Engineer: The target is the GRAM domain-containing protein of Paenibacillus pini, or possibly one domain of it, and the binder is a nanobody.

Target sequence: MQMKTTGEILLTKPANLFRGMEAVGGKLKITGDRVIFNATRLNVQRDSLEIPMSDIQEVERRNTLRIVPNGITIKLRSGKEYRFVIKDRDQVIELIHNKIGK

Starting nanobody: EVQLVESGGGLVQPGGSLRLSCVGSGRLSDYDSLGWYRQAPGQEPEFLARITSKDSTGYADSVKGRFTISRDLAKSTVYLQMDYLKPEDTAVYYCNAINFRTVEDAWGQGTQVTVSS

In silico complex, binder last:
Amino acid sequence: MQMKTTGEILLTKPANLFRGMEAVGGKLKITGDRVIFNATRLNVQRDSLEIPMSDIQEVERRNTLRIVPNGITIKLRSGKEYRFVIKDRDQVIELIHNKIGK
Amino acid sequence: EVQLVESGGGLVQPGGSLRLSCVGSGRLSDYDSLGWYRQAPGQEPEFLARITSKDSTGYADSVKGRFTISRDLAKSTVYLQMDYLKPEDTAVYYCNAINFRTVEDAWGQGTQVTVSS
């Protein structure tokens, strides 16, 4: 069971989560202990996710498309990866790194 | 801030074809991903196809080989050619455009496609 955080939201940025060929629009939010993606288009519940900071192994820049200066990959300790395009990615990366001790 | 308007929907018999158009109010060349989705009543929305700014395409397995996405940037239009239509293709079809730099997307209001004998 995932806990629903009520902690202070430290940062909210527009983001697209990549699911294969699909890019899902939404907002990425960062709290003291979680990264939260809330989808803002079709099937909000299906396409939203919540990642505890303790599950995150690494966050890296990714320029996976020709024109994506804002790409990041969040790598989990489980080996699972989430790819995002996110506004102000360096700010996001820095905040996540601070929370995971990098 | 592109506004998208879909057209070309309608009633068609099984085995028939339709071409959907999605016209943007601005320059679609500013958008890195152009795509099509559909939703039937009581069903979850379904991704169908995407074309990138480099003309790379991708399709959902359910429509691969039957649907073709294309674009004409001079006309600010993206198309979905739908062939060999089946009753299960009945849905509202939506186009979508995403700008990866501003991290914003736009959606049309949808166009109804009904496949029925």

How does the design sit?

Analyst: All structures here are predicted, and each effect comes from comparing modelled interfaces, with nothing measured. Numbering is sequential along each chain, not by an antibody scheme.

In CDR3, Phe100 rests against the target's Phe18, Val68 and Val85, and Val103 against its Pro14, Ala15, Ile86 and Lys87. Framework Tyr37 and Phe47, with Arg50 of CDR2, gather around target Met21 and Glu22. Framework Pro45 and Trp107 meet the target's Arg41–Asn43 loop, and Glu44 forms a salt bridge with target Arg46.

Engineer: The first trial is Arg101→Leu in CDR3. The arginine touches target Pro69, and its backbone hydrogen-bonds to Asn70. What happens?

Analyst: The mutation is predicted to impair binding, so the starting design remains the reference, our best so far. The variant has no reliable placement. This site may prefer a long, polar side chain.

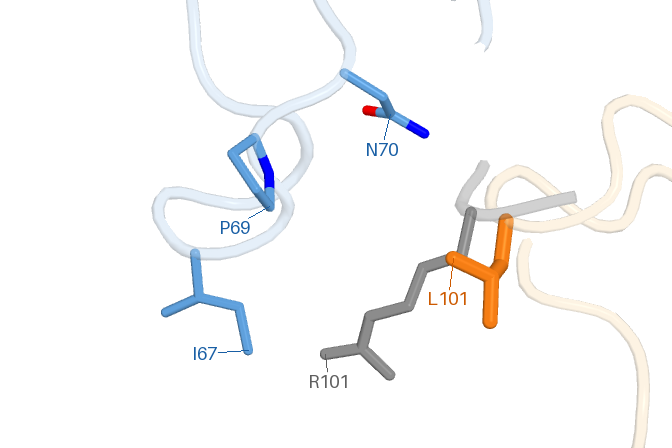
Arg101→Leu near target Ile67, Pro69 and Asn70, with the old side chain gray, the new one orange and target residues blue. Only one of the repeated predictions is pictured each time, with dashes for its possible hydrogen bonds; a bond that most other predictions lack is treated as absent in the text.

Engineer: What about Ile98→Pro? This CDR3 isoleucine only grazes target Asn16 and Ala23.

Analyst: That is computed to be unfavorable, and the model cannot settle on a pose. Proline restricts the backbone and removes its amide hydrogen, which could distort the base of CDR3.

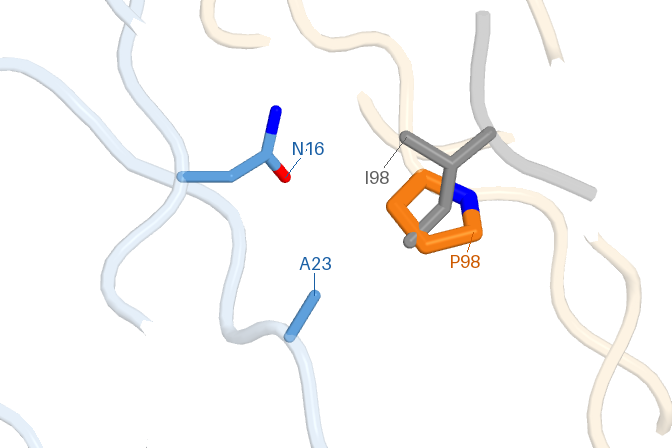
Ile98→Pro, laid onto the reference pose, beside target Asn16 and Ala23.

Engineer: And Ser33→Leu in CDR1, where the serine has no consistent contact with the target?

Analyst: It is predicted to improve binding and becomes the reference. Leucine reaches target Ala23, probably adding nonpolar contact that serine is too short to make. Elsewhere, binder Asp105 meets target Gly25, while Pro45 leaves target Asn43.

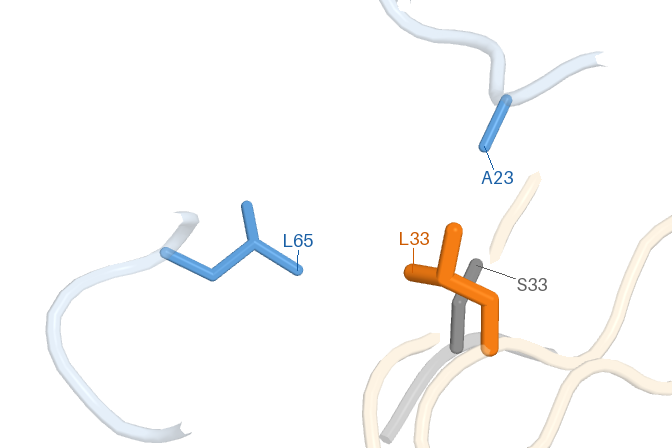
Ser33→Leu with target Ala23 and Leu65.

Engineer: Next is Ile98→Phe. In this reference the isoleucine lies against target Ala23.

Analyst: The change is predicted to be helpful and is carried forward with Leu33. The ring covers target Asn16, Ala23 and Val24, so a broad, flat side chain seems to suit this strand surface. Binder Val103 also gains target Val85, though Asp105 loses Gly25.

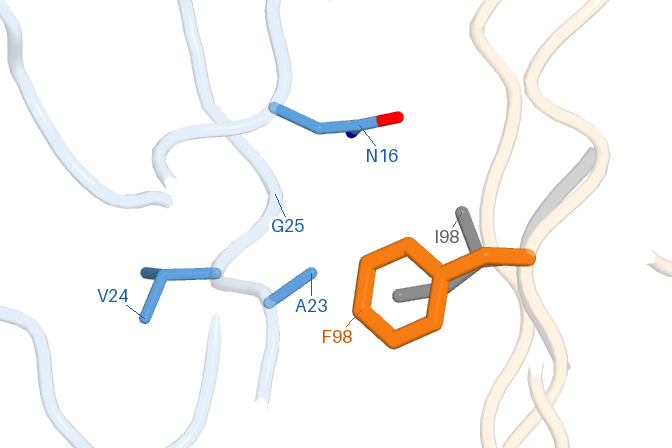
Ile98→Phe with target Asn16, Ala23, Val24 and Gly25.

Engineer: How does Phe98→Ile/Arg101→Phe/Asp105→Ser fare? Phe98 has the contacts you just described, Arg101's backbone bonds to target Asn70, and Asp105 in CDR3 now forms a salt bridge with target Arg41.

Analyst: The set is computed to be strongly unfavorable, with no dependable pose. It gives up both the ring at 98 and a charge pair, but this trial cannot apportion the blame.

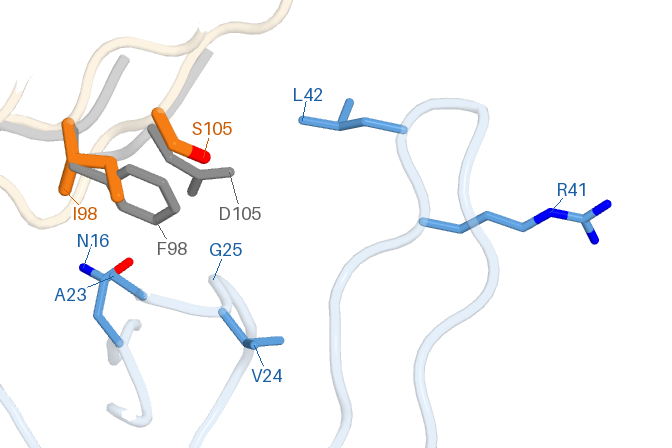
Phe98→Ile and Asp105→Ser with target Asn16, Ala23, Val24 and Arg41.

Engineer: Take Arg50→Tyr. The arginine lies along target Met21 and hydrogen-bonds to its backbone.

Analyst: Binding is predicted to be greatly impaired, and the binder's position becomes uncertain. A rigid ring probably cannot reproduce the way flexible arginine reaches a backbone carbonyl.

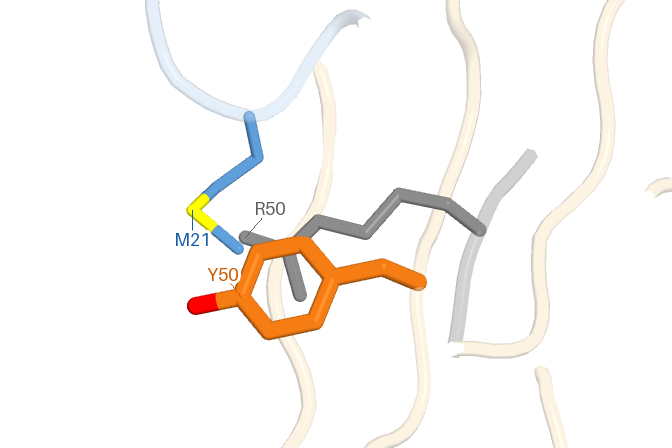
Arg50→Tyr beside target Met21.

Engineer: What of Arg50→Thr/Phe98→Tyr/Asp105→Pro? Those residues contact target Met21, the Asn16/Ala23/Val24 patch and Arg41, respectively.

Analyst: Together they are predicted to be very harmful. The pose shifts: Thr50 only brushes target Met21 and Leu65, Tyr98 touches Ala23 and bonds to its backbone, and Pro105 meets Leu42 and Asn43. Binder Leu33 and Val103 find new partners, but Phe100 loses target Ala23 and its backbone bond to Asn70. The new contacts apparently cannot replace the old arrangement.

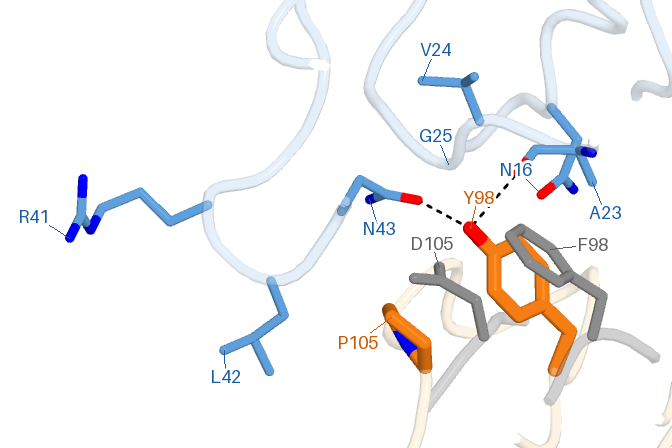
Phe98→Tyr and Asp105→Pro with target Asn16, Ala23, Val24, Arg41, Leu42 and Asn43.

Engineer: Consider Arg50→Tyr/Arg101→Gly/Asp105→Tyr, at the residues that bond to target Met21, Asn70 and Arg41.

Analyst: This combination is computed to be highly unfavorable and yields no trustworthy pose. Tyr50 alone already has a large predicted cost, so we learn little about the other mutations.

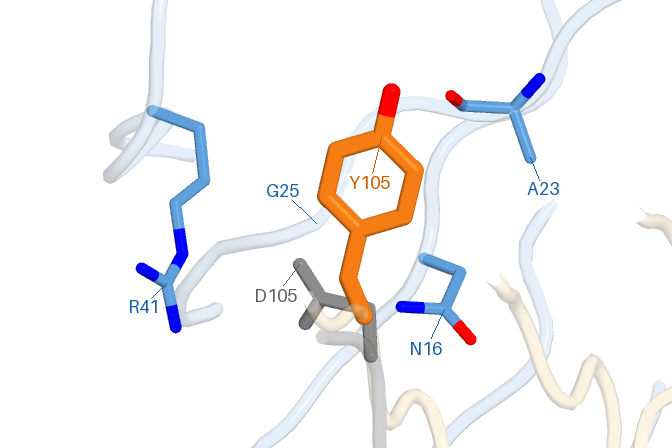
Asp105→Tyr, laid onto the reference pose, near target Asn16, Gly25 and Arg41.

Engineer: What does Val103→Tyr do? The valine nestles among target Pro14, Ala15, Val85, Ile86 and Lys87.

Analyst: It is predicted to be harmless but no real gain, so valine stays. Tyrosine keeps those neighbors except Ala15, and hydrogen-bonds to target Asn70 and the backbone of Ile86 and Lys87. Binder Glu44 pairs with target Arg46, while Arg101 loses its Asn70 bond. The site evidently has room for a ring, and the new bonds may only repay what is lost, including bonds to water.

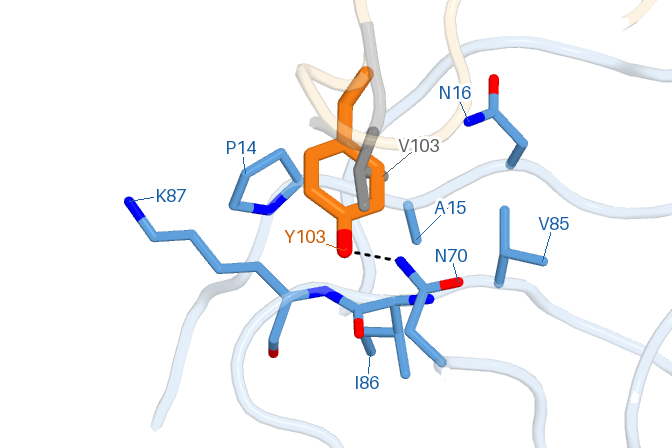
Val103→Tyr with target Pro14, Ala15, Asn70, Val85, Ile86 and Lys87.

Engineer: Now Phe100→Val. The ring touches target Asn16, Phe18, Ala23, Val68 and Val85, and the backbone bonds to Asn70.

Analyst: That is predicted to impair binding severely. Valine keeps the backbone bond but touches only target Thr64 and Val68. Binder Tyr37 also loses its hydrogen bond to target Glu22, and Phe98 slips off Ala23 and Val24. The ring probably fills a largely hydrophobic hollow and steadies the contacts around it.

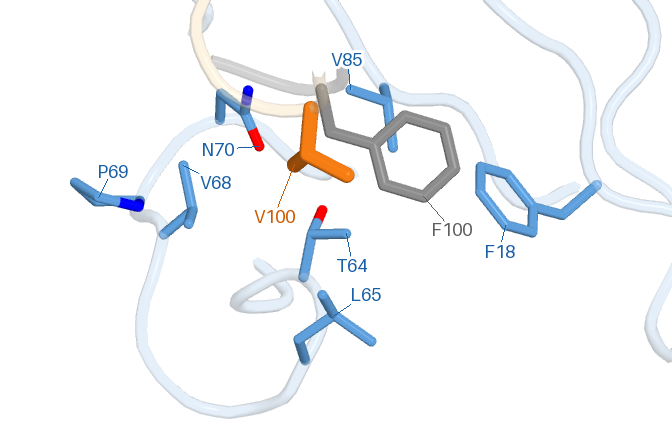
Phe100→Val with target Phe18, Thr64, Val68, Asn70 and Val85.

Engineer: And Asp105→Ser alone, at the salt bridge with target Arg41?

Analyst: It is computed to be very unfavorable, leaving no well-defined pose. Neutral serine cannot supply the charge pairing, which is the likely cause. This mutation could by itself account for the earlier result of the set containing it.

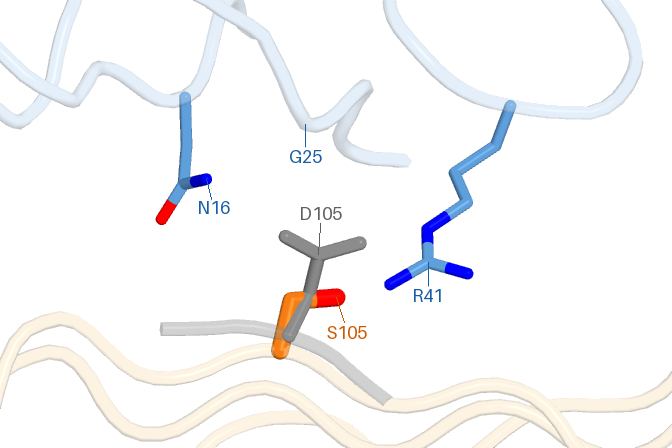
Asp105→Ser, laid onto the reference pose, near target Asn16, Gly25 and Arg41.

Engineer: How about Phe100→Ile, replacing the ring between target Phe18, Val68 and Val85?

Analyst: The swap is predicted to be very harmful, and the model cannot place the binder reliably. Hydrophobicity alone seems insufficient: like valine, isoleucine branches near the backbone and lacks a flat aromatic face.

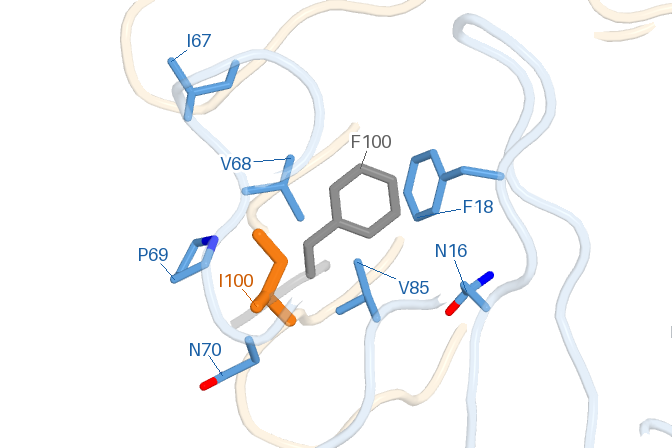
Phe100→Ile with target Asn16, Phe18, Val68 and Val85.

Engineer: What happens with Asp105→Thr, again at the partner of target Arg41?

Analyst: Binding is predicted to be sharply impaired. Threonine hydrogen-bonds to target Asn16 instead, and binder Phe98 loses Val24. Together with serine, this suggests that a hydroxyl cannot stand in for the negative charge.

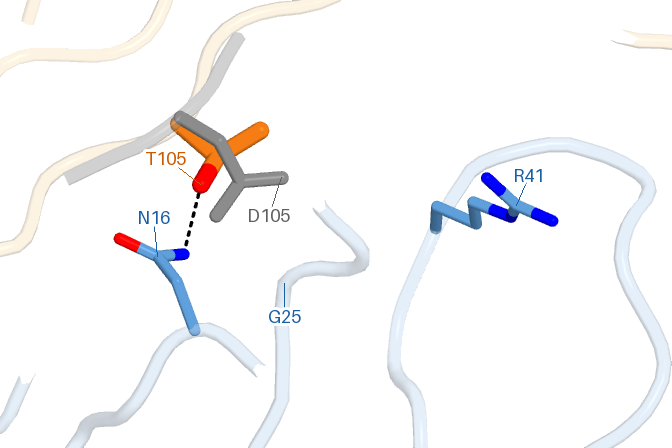
Asp105→Thr with target Asn16, Gly25 and Arg41.

Engineer: Next comes Arg101→Val. The arginine's steady contact here is its backbone bond to target Asn70.

Analyst: The mutation is computed to be unfavorable. Valine keeps that bond and touches target Val68, while binder Asp32 and Glu44 gain salt bridges to target Arg66 and Arg46. However, Phe100 loses target Val68 and Trp107 loses Leu42. The contacts give no clear explanation, but as with leucine, a nonpolar replacement fares worse than arginine.

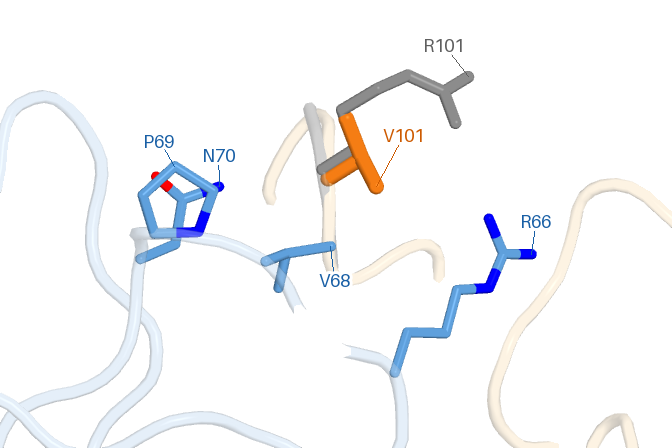
Arg101→Val with target Arg66, Val68, Pro69 and Asn70.

Engineer: What about Ser53→Ala/Phe100→Trp/Thr102→Asn? Ser53 in CDR2 skims target Ile67, Phe100 sits in its hollow by Phe18 and Val85, and Thr102 in CDR3 skims Lys87.

Analyst: The set is predicted to be highly harmful, with no convincing pose. Tryptophan may be too bulky for the hollow, but no trial isolates it.

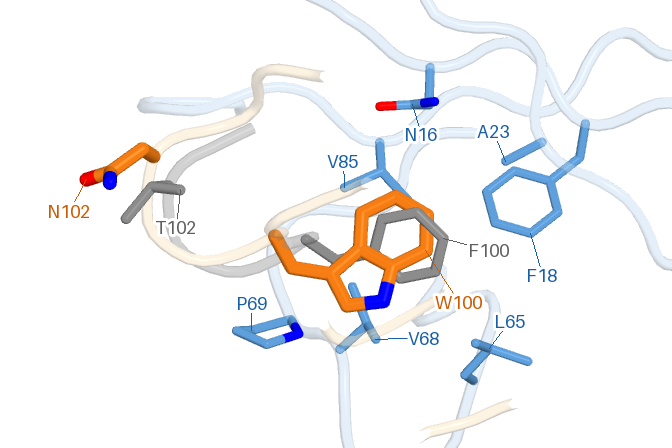
Phe100→Trp and Thr102→Asn with target Asn16, Phe18, Val68 and Val85.

Engineer: And Lys54→Gly/Thr102→Val/Glu104→Tyr? Lys54 in CDR2 leans on target Ile67, Thr102 grazes Lys87, and Glu104 in CDR3 has no lasting contact.

Analyst: These are computed to be favorable together, and all enter the reference. Gly54 makes no stable contact, Val102 still just reaches target Lys87, and Tyr104 brushes Asn16. Binder Phe100 trades target Val68 for Thr64, and Arg101 loses its Asn70 bond. These light contacts hardly explain the gain. Removing Lys54, which starts out near target Arg66, might ease charge repulsion, but no single mutation can be credited.

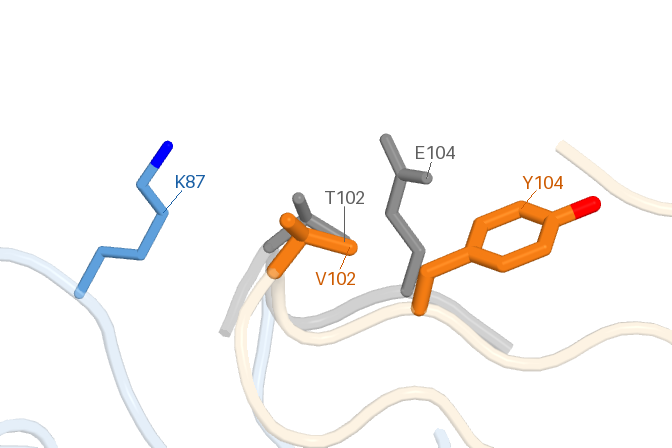
Thr102→Val and Glu104→Tyr near target Lys87.

Engineer: How does Val103→Glu do? The valine now contacts target Pro14, Ala15, Val85 and Ile86.

Analyst: It is predicted to impair binding greatly, and no clear pose emerges. A patch that accepts valine or tyrosine probably penalizes burying a charge, and nearby target Asp88 may add repulsion.

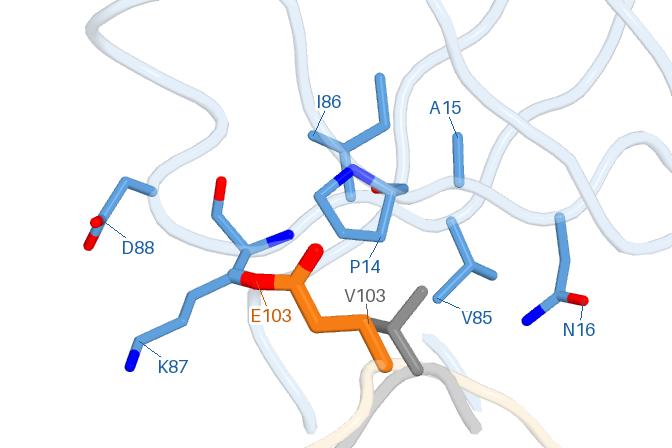
Val103→Glu with target Pro14, Ala15, Val85, Ile86, Lys87 and Asp88.

Engineer: And Arg50→Thr alone, where arginine lies against target Met21 and bonds to its backbone?

Analyst: That is predicted to be harmful, so arginine stays. Threonine makes only glancing contact with Met21, and the hydrogen bond is gone. Binder Arg101 regains its bond to target Asn70, but Phe100 loses Thr64. With tyrosine also unfavorable, the site appears to need arginine's combination of reach, flexibility and hydrogen-bond donors.

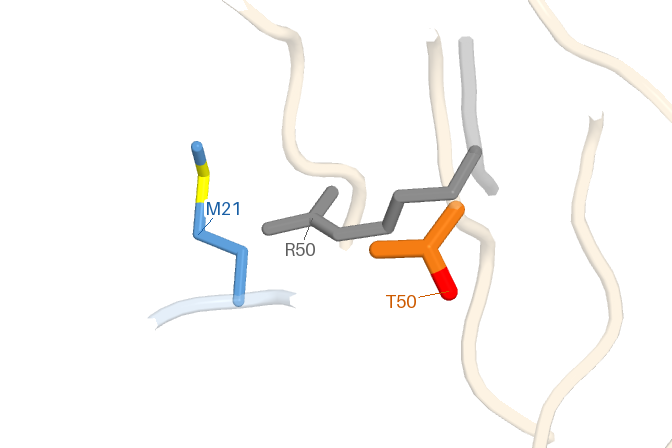
Arg50→Thr beside target Met21.

Engineer: Which design is best overall?

Analyst: The one carrying Ser33→Leu/Lys54→Gly/Ile98→Phe/Thr102→Val/Glu104→Tyr. It is predicted to improve binding greatly over the start, although confidence in its modelled interface is only moderate.

Final nanobody: EVQLVESGGGLVQPGGSLRLSCVGSGRLSDYDLLGWYRQAPGQEPEFLARITSGDSTGYADSVKGRFTISRDLAKSTVYLQMDYLKPEDTAVYYCNAFNFRVVYDAWGQGTQVTVSS

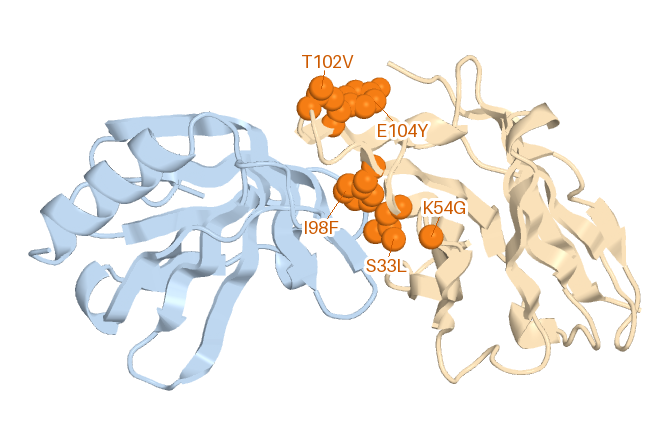
The whole final complex, with the target pale blue, the binder pale orange and side chains that differ from the start as orange spheres.

Engineer: So what does this target want from a binder?

Analyst: The predictions favor nonpolar coverage of its strands. That means phenylalanine at binder position 100 against target Phe18 and Val85, another at 98 across Asn16, Ala23 and Val24, and leucine at 33 beside Ala23. Position 103 suits an uncharged residue, valine or tyrosine, against target Pro14, Val85 and Ile86. Gly54, Val102 and Tyr104 are supported only as a group.

Around that core, they favor Arg50 bonding to the backbone of target Met21, and arginine at 101. They also favor aspartate at 105 near target Arg41, though that salt bridge is not among the final model's steady contacts. Framework Tyr37 and Phe47 sit at target Met21 and Glu22, and Pro45 and Trp107 at the Arg41–Asn43 loop, but none is tested by mutation.

The predictions argue against proline at 98, valine or isoleucine at 100, leucine or valine at 101, glutamate at 103, serine or threonine at 105, and tyrosine or threonine at 50. Extra hydrogen bonds or salt bridges do not by themselves improve predicted binding here, so they are best sought without disturbing the hydrophobic core.